Student: The target is a bacterial uracil-DNA glycosylase: MQSIDASWQTIIQQALSTVEPHYMEQLHKNPNWLPGQDKIFNAFSLPLAQTEYILFGESPYPRAESANGYAFWDANVGDIWTETGLSKPVNRATSLRNILKMLLVADNQLMPSDTSQAAIAKTDKSNYIHSLAELFENMQRHGILLLNASLVLSQNKVQYDAKHWRPFMAELLQQIALTKPDIKLILLGNIAKEINKFTATKQFDCFYSEHPYNVSFINNPQVLEFFGPFHLLEKS
The starting binder is a nanobody: QVQLVESGGGLVQAGGSLRLSCAASGFTVSINVMYWYRQAPGKEREWVAAIKTLGDKTEYADSVKGRFTISRDNAKNTVYLQMNSLKPEDTAVYYCYVILSGFYWGQGTQVTVSA
Where do they meet?

Tutor: On a mostly helical target surface that includes Gln13, Ser17, Pro21, His28 and Phe41, plus loops at the N-terminus and around Gln37. The nanobody uses all three CDR loops and some framework, and its numbering is sequential. The structures are computed, and the binding outcomes are judged from them, not measured.

Student: What does I31N/I99F/S101N do?

Tutor: The binder's Ile31, in CDR1, only grazes the target. In CDR3, Ile99 rests on target Leu16 and Phe41, and the backbones of Ile99 and Ser101 hydrogen-bond to target Gln13 and Ser3, respectively. Predicted binding is greatly reduced, with no reliable pose. Phenylalanine may be too bulky, but no single mutation can be blamed.

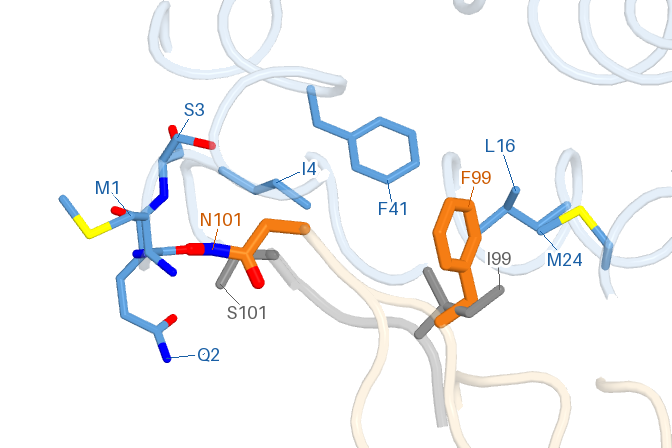
I99F/S101N near target Ser3, Leu16 and Phe41, with old side chains gray, new ones orange and target residues blue. Throughout, dashed lines are the polar contacts of just the one model drawn; a bond that most other predictions lack is treated as absent in the text.

Student: And T53S?

Tutor: Thr53, in CDR2, lies against target Gln13. Predicted affinity decreases sharply, and the binder's placement becomes uncertain. Serine lacks threonine's methyl group, which may help the packing or the loop's shape.

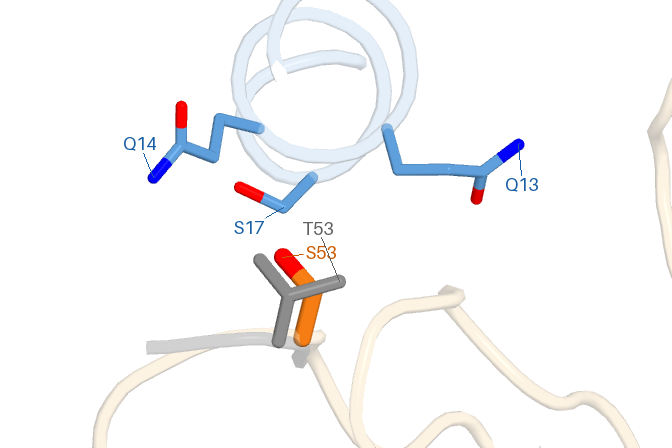
T53S beside target Gln13, Gln14 and Ser17.

Student: What about I99Y?

Tutor: This replaces the isoleucine touching target Leu16 and Phe41. Predicted binding is much reduced, and no dependable complex emerges. Both variants with a ring here fare badly, suggesting that this hydrophobic patch suits a smaller, aliphatic side chain.

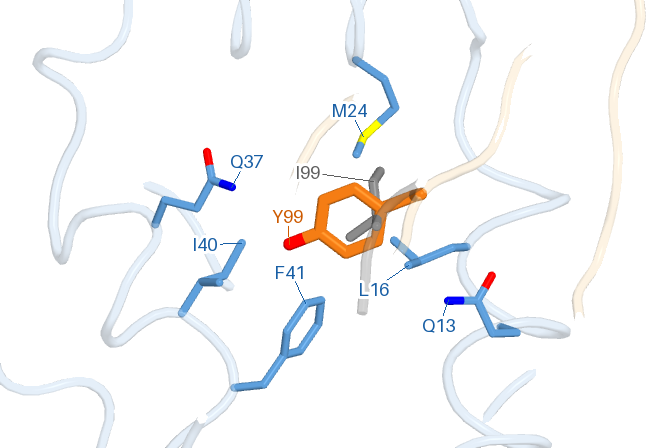
I99Y among target Leu16, Met24, Ile40 and Phe41.

Student: How does Y97F fare?

Tutor: Tyr97, in CDR3, leans on target His28 and hydrogen-bonds to it. There is a large decrease in predicted affinity, without a trustworthy pose. Only the hydroxyl is removed, so its hydrogen bond probably matters.

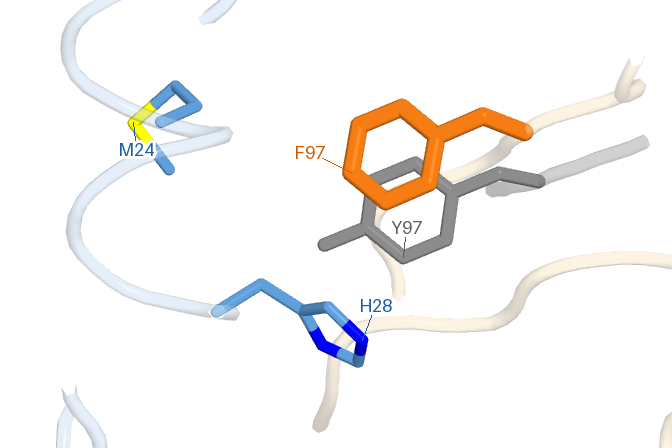
Y97F with target Met24 and His28.

Student: What happens with A50Y?

Tutor: Ala50, in CDR2, just brushes target Pro21. Predicted binding is strongly reduced. There is no firm pose to inspect, but tyrosine may not fit where a methyl group sat.

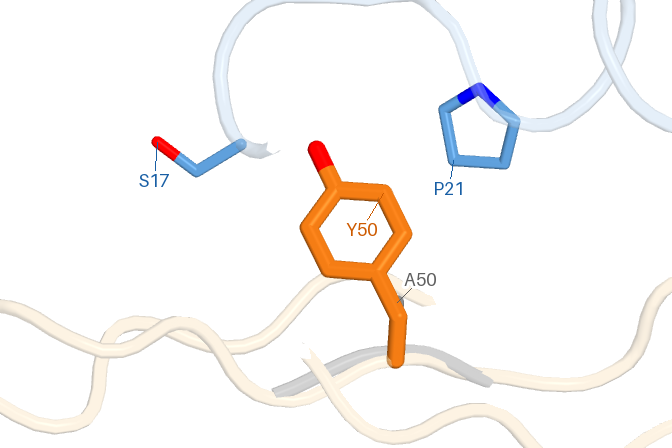
A50Y laid onto the parent's pose, near target Ser17 and Pro21.

Student: And G102R?

Tutor: Gly102, in CDR3, makes faint contact with target Gln37. Predicted affinity increases greatly, and this design becomes the parent. Arg102 lies against target Met1 and Asp38, forming a salt bridge with the latter. Binder Ser101 gains a hydrogen bond to the backbone of target Ile4, while binder Phe103 gains packing with target Met24 and a backbone hydrogen bond to Gln37. The charge pair plausibly anchors the loop and settles its neighbours.

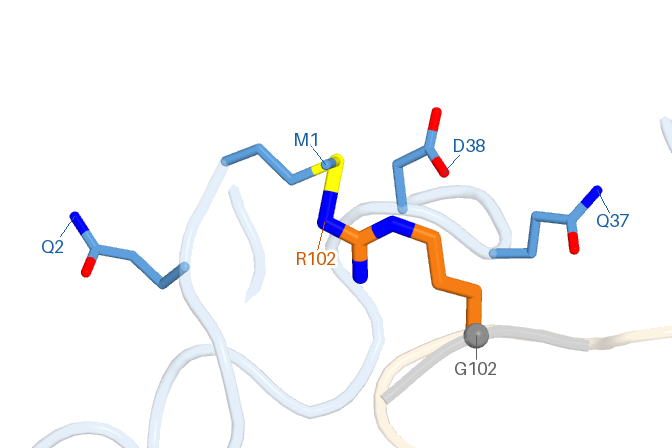
G102R with target Met1, Gln37 and Asp38.

Student: What does F103H do to that parent?

Tutor: The binder's Phe103 sits among target Met24, His28, Trp33 and Gln37. Predicted binding is severely reduced, leaving the pose unresolved. Histidine is smaller and more polar, probably a poor match for the methionine and rings around it.

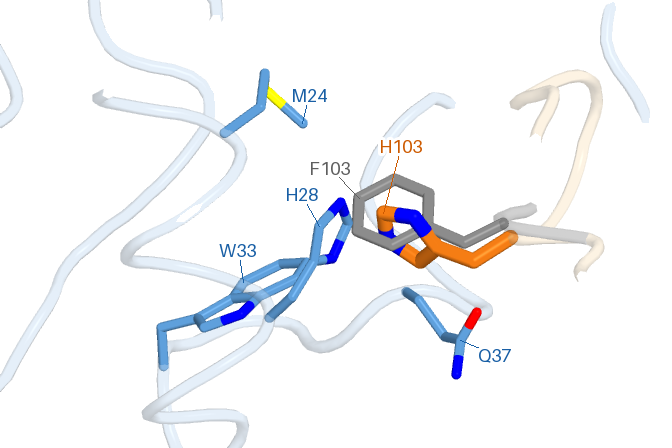
F103H laid onto the parent's pose, among target Met24, His28, Trp33 and Gln37.

Student: How about V33G?

Tutor: Val33, in CDR1, touches target Ser17, and its backbone hydrogen-bonds to Gln13. Predicted affinity decreases steeply, with no reliable placement. Glycine removes the side chain and may also loosen the loop.

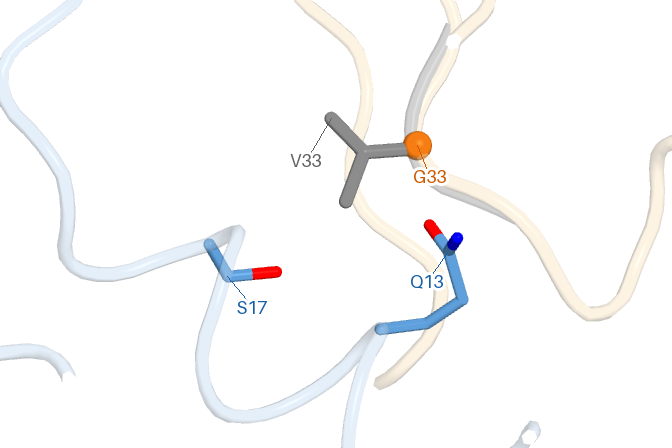
V33G laid onto the parent's pose, beside target Gln13 and Ser17.

Student: What comes of L100V?

Tutor: Leu100, in CDR3, only skims target Ile4, Gln13 and Phe41. The round ends with greatly reduced predicted binding and an uncertain pose. Such light contacts don't explain the loss, though valine's branching near the backbone might reshape the loop.

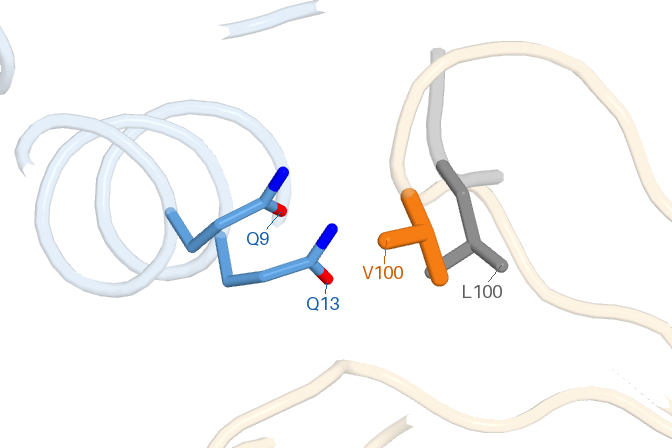
L100V near target Gln9 and Gln13.

Student: And N32S/S101D/F103L together?

Tutor: Asn32, in CDR1, touches and hydrogen-bonds to target Gln13. Binder Ser101 bonds to the backbone of target Ile4, and binder Phe103 occupies the patch by target Trp33. Predicted affinity decreases heavily, and no convincing complex forms. Losing the phenyl ring could contribute, as with F103H, but this round cannot separate the three mutations.

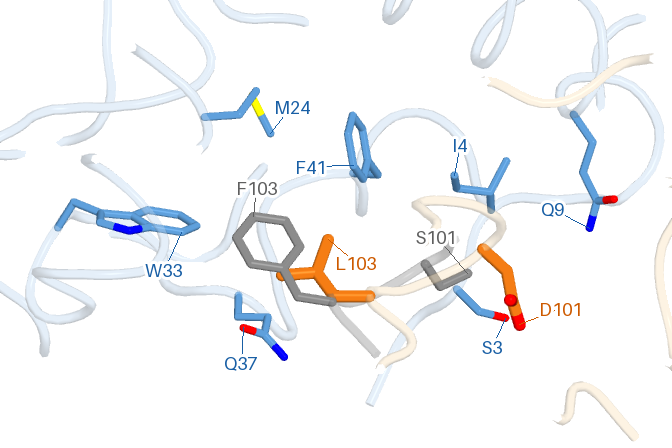
S101D/F103L near target Ile4, Met24, Trp33 and Gln37.

Student: What about V33A?

Tutor: This shortens the valine that meets target Ser17. Predicted binding is much reduced, with no settled pose. Since alanine also fares badly, glycine's flexibility is unlikely to be the whole story; the position seems to need more than a methyl group.

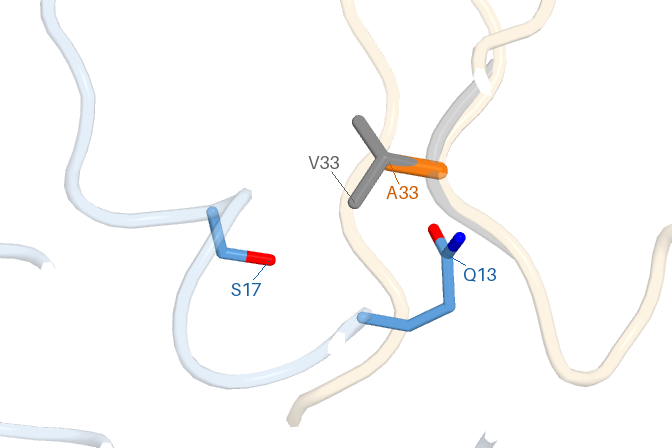
V33A laid onto the parent's pose, beside target Gln13 and Ser17.

Student: How does T53S behave with Arg102 present?

Tutor: In this parent, binder Thr53 only lightly touches target Gln13, Gln14 and Ser17. Predicted affinity again decreases sharply. Ser53 does rest against target Gln13, so the contacts don't account for the loss. A branched side chain may help shape CDR2.

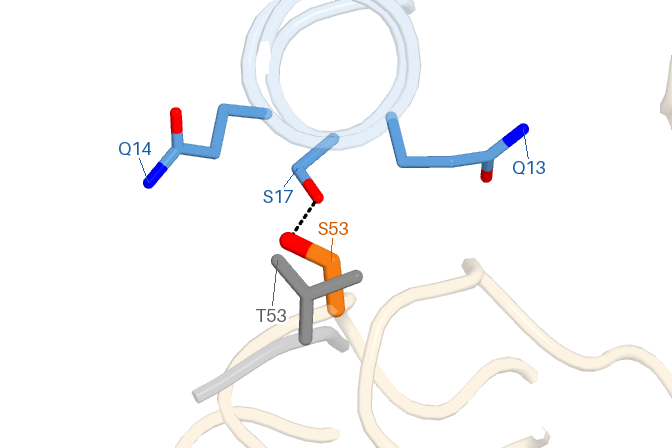
T53S with target Gln13, Gln14 and Ser17.

Student: And N32H?

Tutor: Binder Asn32 offers target Gln13 both packing and a hydrogen bond. Predicted binding is essentially unchanged, so the parent stays. His32 keeps the packing but loses the bond. Binder Val33, Trp47 and Glu59 gain contacts with target Leu16, Glu25 and Pro21, respectively, which may compensate.

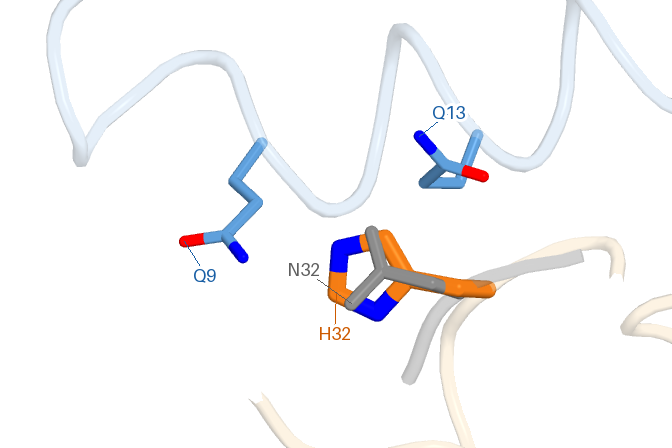
N32H near target Gln9 and Gln13.

Student: What does V33N/T53V/K57R do?

Tutor: Binder Val33 meets target Gln13 and Ser17, binder Thr53 grazes the same helix, and Lys57, in CDR2, has no lasting target contact. Predicted binding is greatly improved, making this the parent. Asn33 keeps valine's contacts and adds hydrogen bonds to target Ser17 and to both the side chain and backbone of Gln13. Val53 presses on target Gln13 and Gln14, binder Leu54 presses on Gln14 and Ser17, and both hydrogen-bond to Ser17 through their backbones. Arg57 has no steady contact either.

Asparagine's amide probably suits this polar helix face, while valine keeps the branching that serine lacked. Because the mutations come together, none can take the credit alone.

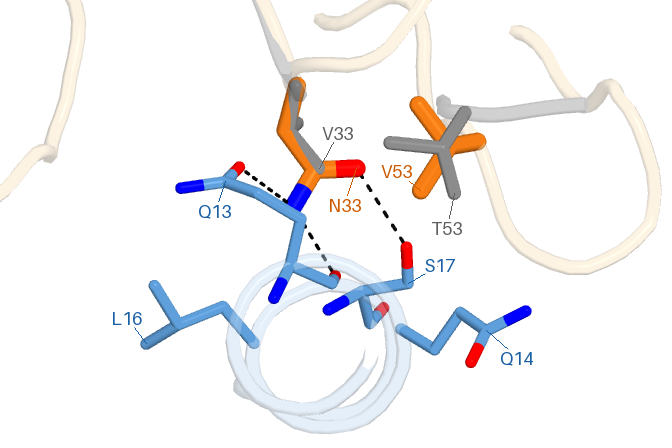
V33N/T53V against target Gln13, Gln14, Leu16 and Ser17.

Student: Which design is best overall?

Tutor: The one carrying V33N/T53V/K57R/G102R, which has a confidently modelled interface and greatly improved predicted binding over the start: QVQLVESGGGLVQAGGSLRLSCAASGFTVSINNMYWYRQAPGKEREWVAAIKVLGDRTEYADSVKGRFTISRDNAKNTVYLQMNSLKPEDTAVYYCYVILSRFYWGQGTQVTVSA

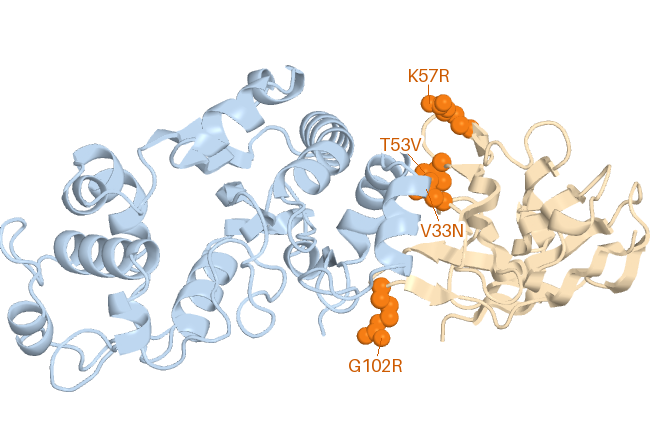
The whole final complex, with the target pale blue, the binder pale orange and side chains that differ from the start as orange spheres.

Student: So what does this target want from a binder?

Tutor: In CDR3, the predictions favor a hydroxyl-bearing Tyr97 for target His28, an aliphatic Ile99 for target Leu16 and Phe41, a positive Arg102 for target Asp38, and a nonpolar ring at 103 for target Met24 and Trp33. Against target Gln13 and Ser17, they favor polar Asn33 combined with branched Val53, while binder position 32 accepts asparagine or histidine. Framework Tyr37, Glu44, Trp47 and Trp105 cover the target from Pro21 to Lys29, though no round tests them.

The predictions argue against large rings at binder positions 50 and 99, glycine or alanine at 33, serine at 53, phenylalanine at 97, valine at 100 and histidine at 103.